The target is an OsmC family peroxiredoxin from Nitrososphaerota: MRNKLLTSTSAKHQGMKVKVEQVHDKLLLALNGDSQTILMGWGEDNKIGFKPMEAVLACLAGCSMVDVVEIIRKMRRSIERFFVEVSGERVDDYPRVFSKVKLTYVVYSRDLKPEELEKAVRLSMERYCSVAAMLRRGGVEITFSQEVRSS

The starting design is a 90-residue minibinder: DELSREERRRIFTRGAPILLRRLRELRRAVAETDETLYLLAQRLIGYLARAQRAYNRGEDRRLLEEIFFFILDVYGGMMARYERARRARQ

Predicted complex (target, then binder):
């Protein structure tokens, strides 16, 4: 079936590698070493791909959420539902980098206390999240808030 | 914008099952030869199947029709890539 195309593991052994290929006008397919994919694209006709700058926001949230989940697990607390909303503002001049990014963490839990979520988010955003660190070193103002909801 | 609502509905309803079959055929045809087309076909099959189900429930039909037409255009490019590779092996 796909044996020749899927048996390579060299990307994992040589660190983190991705390939991004243009697969159609304004449509990009990113692949990793395990044949997992992300669709990206641009323009008004692109109906199914994230714009690259949207993917940056998604990666920021995702990188942080991994930290938060692991920290809450170590606190022996439950997570019933978890989402993060992310928005960003971009400068007018090229390159049009993000100037400000805001994250809102929402956790549904029967036993997590608000101060515990705040601690987990702060540890992620200030110590562990590589994407947040990279953006801050680039001058991006990152703000965040969090809320624990009952199920 | 020159197609009526009824015309777009008919094109989607009749066309989506056909396009799904064509995408699955292409996915099989490239499974050993073109990982990019294989994986792209797999993603488009997923999008289109979900779009078809949402369409039947009456959700945001205009957007779902636009998604169908976009995927149809992408399929045309995928076929062109597939045909070029097939001819090059001769």
């Amino acid at each position: 079936m796909r044996n020749k195309l899927l048996t390579s593991t060299s990307a994992k052994h040589q660190g983190m590698k991705v390939k991004v290929e243009q697969v159609h006008d304004k449509l990009l397919l990113a692949l990793n070493g395990d044949s997992q994919t992300i669709l990206m694209g641009w323009g008004e006709d692109n109906k199914i791909g994230f714009k690259p700058m949207e993917a940056v926001l998604a990666c920021l949230a995702g990188c942080s959420m991994v930290d938060v989940v692991e920290i809450i697990r170590k606190m022996r607390r439950s997570i019933e539902r978890f989402f993060v909303e992310v928005s960003g503002e971009r400068v007018d001049d090229y390159p049009r980098v993000f100037s400000k990014v805001k994250l809102t963490y929402v956790v549904y839990s029967r036993d997590l206390k608000p101060e515990e979520l705040e601690k987990a988010v702060r540890l992620s955003m200030e110590r562990y999240c590589s994407v947040a660190a990279m953006l801050r070193r680039g001058g991006v103002e990152i703000t965040f808030s969090q809320e624990v909801r009952s199920s | 914008d020159e197609l009526s609502r009824e015309e777009r509905r008919r094109i989607f309803t009749r066309g989506a099952p056909i396009l799904l079959r064509r995408l699955r055929e292409l996915r099989r045809a490239v499974a050993e030869t073109d990982e990019t087309l294989y994986l792209l076909a797999q993603r488009l099959i997923g999008y289109l199947a979900r779009a078809q189900r949402a369409y039947n429930r009456g959700e945001d039909r205009r957007l779902l029709e636009e998604i169908f037409f976009f995927i149809l255009d992408v399929y045309g490019g995928m076929m062109a890539r597939y045909e070029r590779a097939r001819r090059a092996r001769q």

The site spans target strands carrying E21, V23, H24, L27, L29, L31, S35, T37 and L39, and a loop from D45 to I48. Binder helices 2 and 3 lie against it. Below, residues belong to the binder unless marked as the target's, and the template is the best design so far. None of these binders has been made or tested; structures and outcomes alike are computed.

## Step 1: D34P and D73N

Loop residue D34 has no steady target contact, while D73 on helix 3 hydrogen-bonds to target H24. The pair is worth a look, because it is predicted to impair binding. No reliable pose emerges. The histidine may prefer a charged partner, or proline may strain the loop. The template stays.

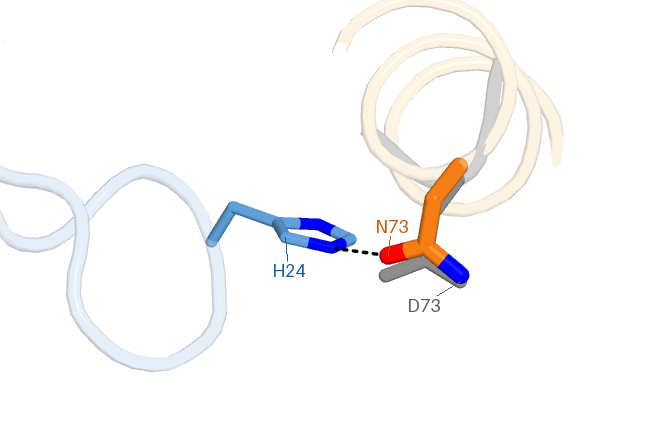
D73N beside target H24, with the old side chain gray, the new one orange and the target blue. Here and below, any dashes link polar atoms that lie close in one sampled model; a bond that most other predictions lack is treated as absent in the text.

## Step 2: Y47F and E66D

Y47 on helix 2 rests against target L39 and I48 and hydrogen-bonds to the latter's backbone. E66 on helix 3 forms a salt bridge with target K47. The variant's predicted grip is about as tight as before. F47 keeps the packing without the hydrogen bond, and the shorter D66 hardly reaches the lysine, so neither polar link seems essential. The template is unchanged.

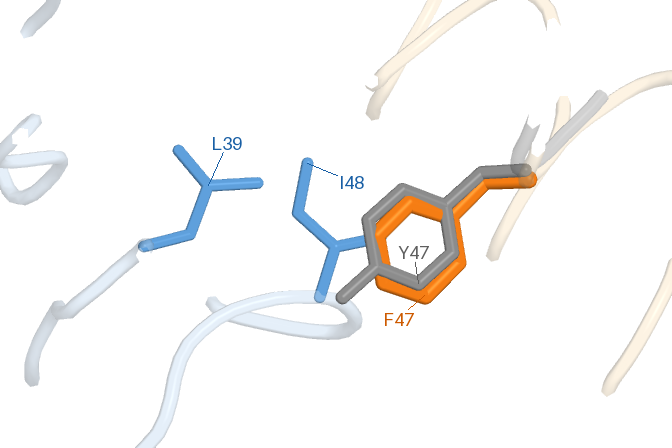
Y47F with target L39 and I48.

## Step 3: A31K and D73Y

A31 on helix 1 makes no lasting target contact; D73 pairs with target H24. The computed outcome is a less stable complex. The binder cannot be placed confidently, perhaps because a bulky ring substitutes poorly for a small carboxylate. Neither mutation is kept.

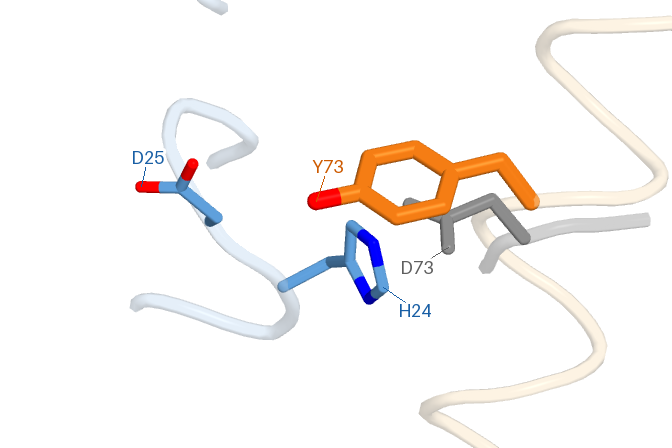
D73Y with target H24 and D25.

## Step 4: D73E and V74M

D73 bonds to target H24, and its neighbour V74 sits against target H24 and L27. The binder bearing both mutations is predicted to engage less tightly than the template, which stays. Its pose is uncertain. Glutamate preserves the charge, so length may matter at one or both positions.

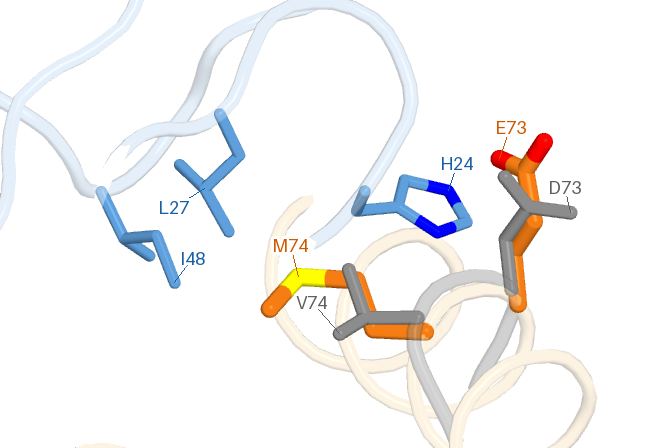
D73E and V74M with target H24, L27 and I48.

## Step 5: E35K and R43Y

On helix 2, E35 touches target L31 and hydrogen-bonds to target S35, while R43 bonds to the side chain and backbone of target T37. The pair is of interest because it hardly moves predicted binding. K35 still bonds to the serine, and Y43 leans on target L39. Y47 loses that leucine and its backbone bond, so gains and losses may cancel. The template stands.

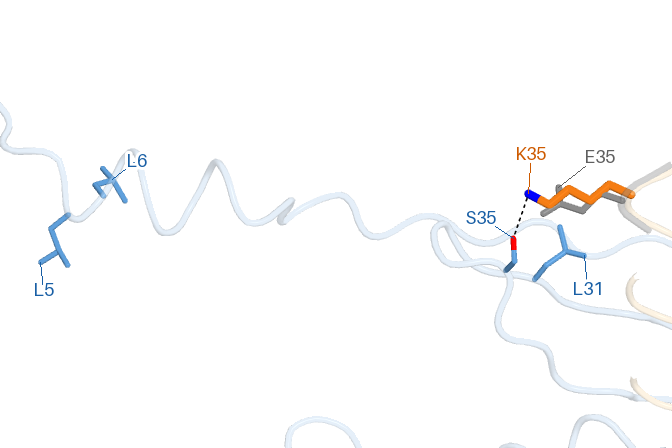
E35K with target L31 and S35.

## Step 6: L40D and L44I

On helix 2, L40 covers target V23 and L44 grazes target I48. This variant's modelled grip is looser than before, and it is dropped. There is no dependable pose, but burying a charge against valine is a likely cost.

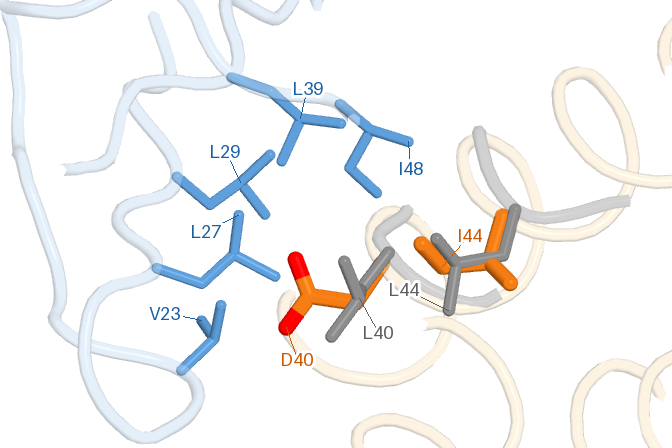
L40D and L44I laid onto the template's pose, near target V23, L27, L29, L39 and I48.

## Step 7: T36I and R43E

T36 on helix 2 hydrogen-bonds to target E21, and R43 to target T37. Predicted outcome: the pair stabilizes the complex and gives a new template. I36 lies against target E21, L29 and L31, while E43 keeps a bond to the threonine. The backbone bond from Y47 shifts from target I48 to G49. Added hydrophobic packing plausibly helps, though neither mutation is tried alone.

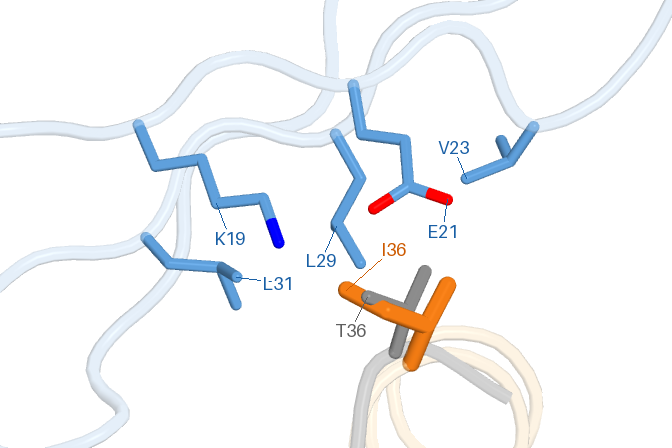
T36I with target E21, L29 and L31.

## Step 8: E43N and V74L

E43 bonds to target T37, and V74 meets target H24 and L27. With these mutations the binder is expected to engage far less tightly than the template, which is retained. No trustworthy pose results. Step 5 tolerates losing the threonine bonds, so crowding by the larger leucine is a reasonable suspect.

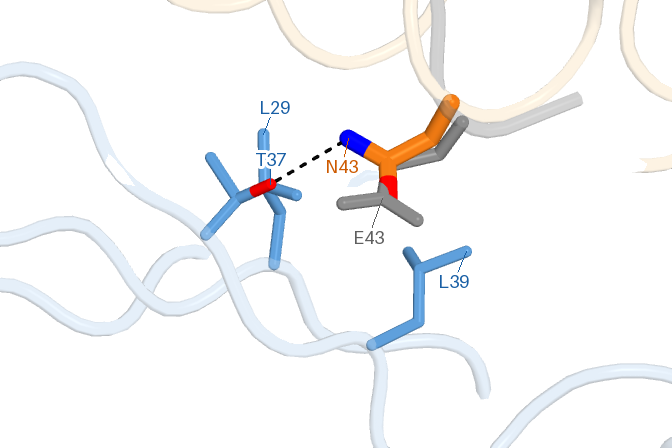
E43N with target L29, T37 and L39.

## Step 9: I36L, V74M and R81K

I36 contacts target E21, L29 and L31, and V74 target H24 and L27. R81 on helix 3 forms a salt bridge with target E21. The trio merits attention because it weakens predicted binding. L36 trades both leucines for target V23, M74 adds target I48, K81 loses the bridge, and F70 leaves target L27. The losses probably outweigh the gains, and nothing carries forward.

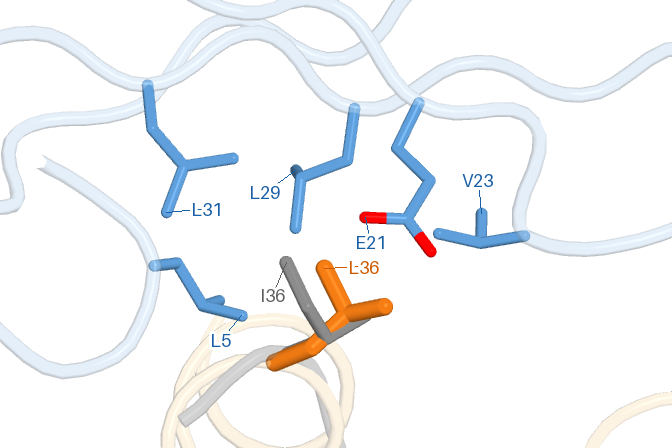
I36L with target E21, V23, L29 and L31.

## Step 10: Y47I and F70Q

Y47 touches target L39 and I48 and bonds to the backbone of target G49. F70 on helix 3 spreads over target L27, D45, N46 and I48. The variant's predicted grip is tighter than before, making it the template.

Q70 hydrogen-bonds to the backbone of target K47 and I48. I47, I67 and Q70 gather around that isoleucine and L63 meets the lysine, although I36 leaves target L29. Glutamine may satisfy backbone groups that a phenyl ring cannot, but the mutations share the credit.

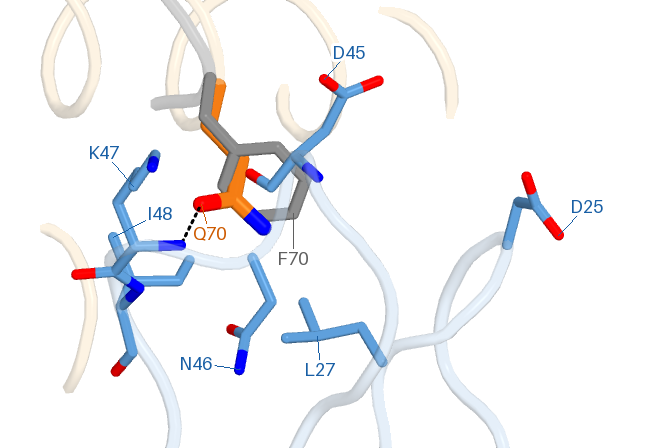
F70Q with target L27 and loop residues D45 to I48.

## Step 11: L39N and L44A

Binder L39 on helix 2 lies across target L31, S35 and T37; L44 brushes target L39 and I48. The modelled outcome is a destabilized complex, so the template stays. N39 loses the serine and A44 has no steady contact, though E35 gains target L31. Reduced hydrophobic cover is the likely cost.

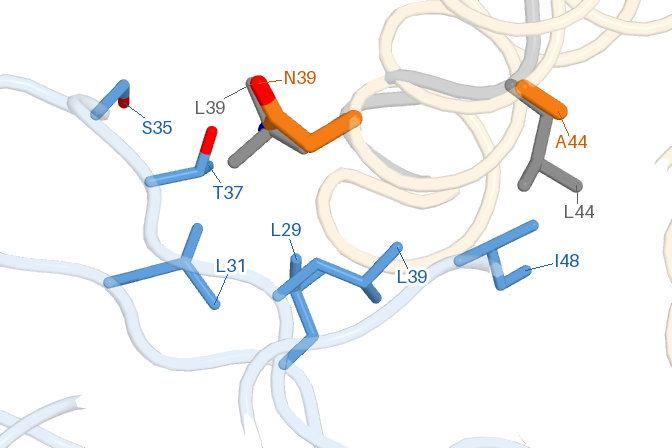
L39N and L44A with target L31, S35, T37, L39 and I48.

## Step 12: E35L, I36N and I67N

E35 bonds to target S35, I36 touches target E21 and L31, and I67 on helix 3 touches target K47 and I48. The binder bearing all three mutations is predicted to engage far less tightly, and is set aside. L35 only skims the surface, and N67 and L63 lose the lysine. N36 bonds to target E21 while the R81 bridge disappears, apparently a poor exchange for packing and charge pairing.

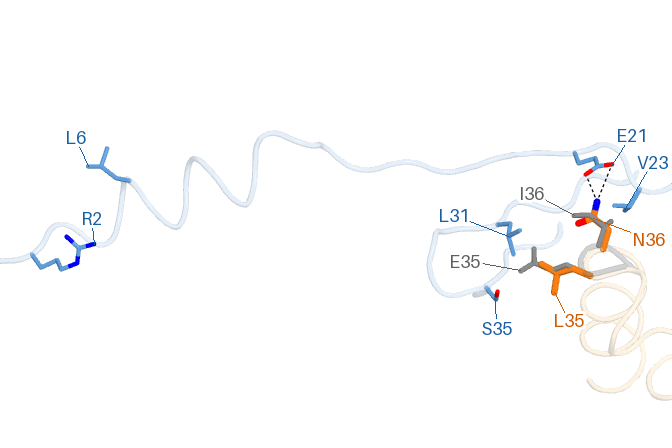
I36N and E35L with target E21, L31 and S35.

## Step 13: I67W and R81V

I67 rests on target K47 and I48, and R81 pairs with target E21. The combination is worth noting because it impairs computed binding. W67 adds a bond to the lysine's backbone, but L63 loses that residue and V81 has no steady contact. As in step 9, the missing salt bridge may be responsible. The template holds.

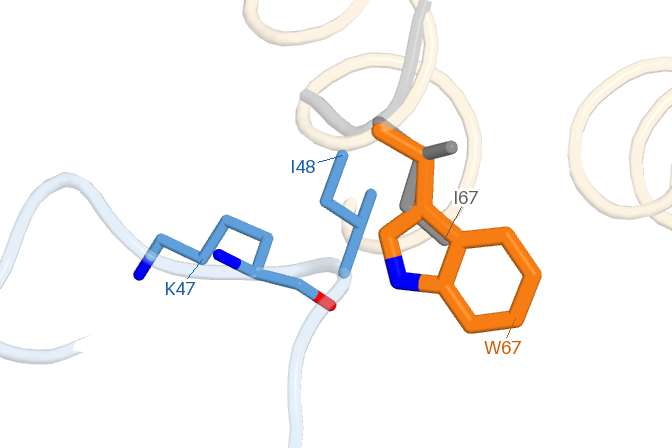
I67W with target K47 and I48.

## Step 14: R9V, L64Q and F69L

R9 on helix 1, and L64 and F69 on helix 3, have no steady target contacts. The variant's expected grip is tighter than before, and it becomes the template. The new residues also stay off the target, and I67 loses target K47. The contacts do not explain the gain.

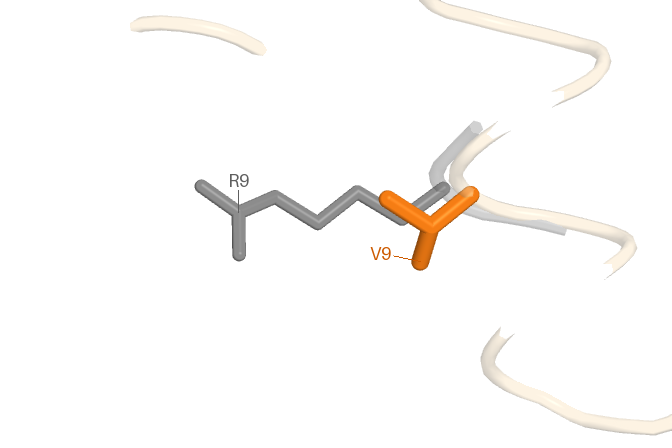
R9V, with no target residue close enough to draw.

## Step 15: L40W and G77H

L40 covers target V23, and G77 on helix 3 scarcely meets target H24. Predicted outcome: the pair greatly destabilizes the complex, and is dropped. Both new side chains press on that histidine, and H77 hydrogen-bonds to it. D73 loses its own bond there and V74 leaves target L27, suggesting that bulk displaces useful contacts.

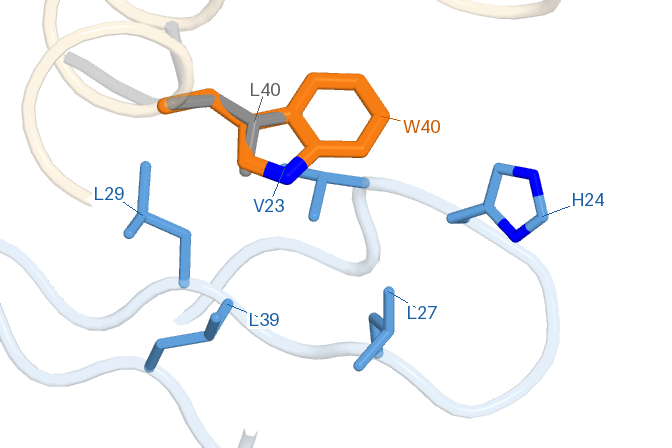
L40W with target V23, H24 and L27.

## Step 16: I47M and G77L

I47 sits against target I48, and G77 lightly contacts target H24. The binder bearing this pair is modelled to engage far less tightly than the template, which remains. M47 adds target L39, L77 rests on the histidine, and binder L39 gains target L31. These added contacts do not explain the drop, though steps 15 and 16 together suggest position 77 has little room.

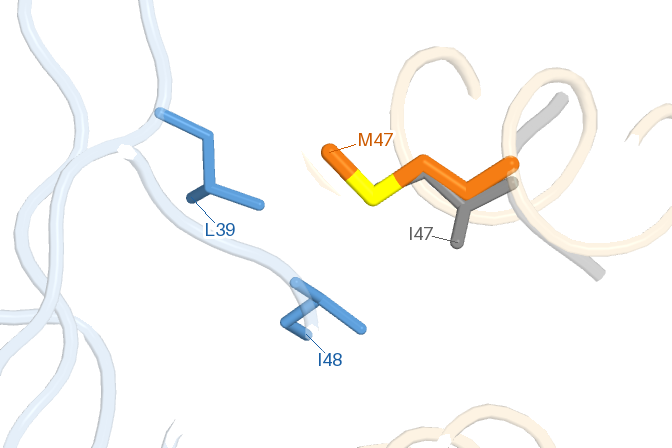
I47M with target L39 and I48.

## What the target favors

The best design comes from step 14 and is predicted to bind far better than the start, with a confidently modelled interface. It carries R9V, T36I, R43E, Y47I, L64Q, F69L and F70Q.

Final sequence: DELSREERVRIFTRGAPILLRRLRELRRAVAETDEILYLLAQELIGILARAQRAYNRGEDRRLQEEIFLQILDVYGGMMARYERARRARQ

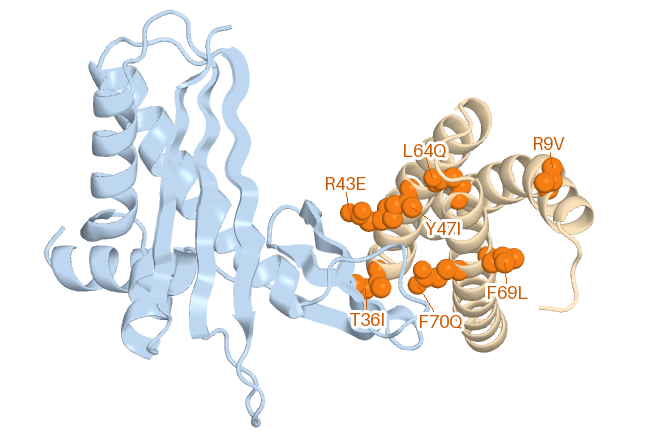
The final complex, with the target pale blue, the binder pale orange and side chains that differ from the start as orange spheres.

Because mutations come in groups, preferences at single positions are inferences. Along the target's strands, the predictions favor medium-sized aliphatic residues: I36 against target E21, L39 against target S35 and T37, and L40 against target V23. Positions 35 and 43 supply hydrogen bonds and tolerate either charge. At the target's loop, they favor Q70 bonding to the backbone, with I47, I67 and I71 around target I48, and L63 and E66 beside target K47.

Around target H24, the predictions favor a short acid at 73, a compact valine at 74 and glycine at 77, with arginine at 81 reaching target E21. They disfavor designs that add bulk near that histidine, put polar residues at 36, 39 or 40, or give up the R81 salt bridge.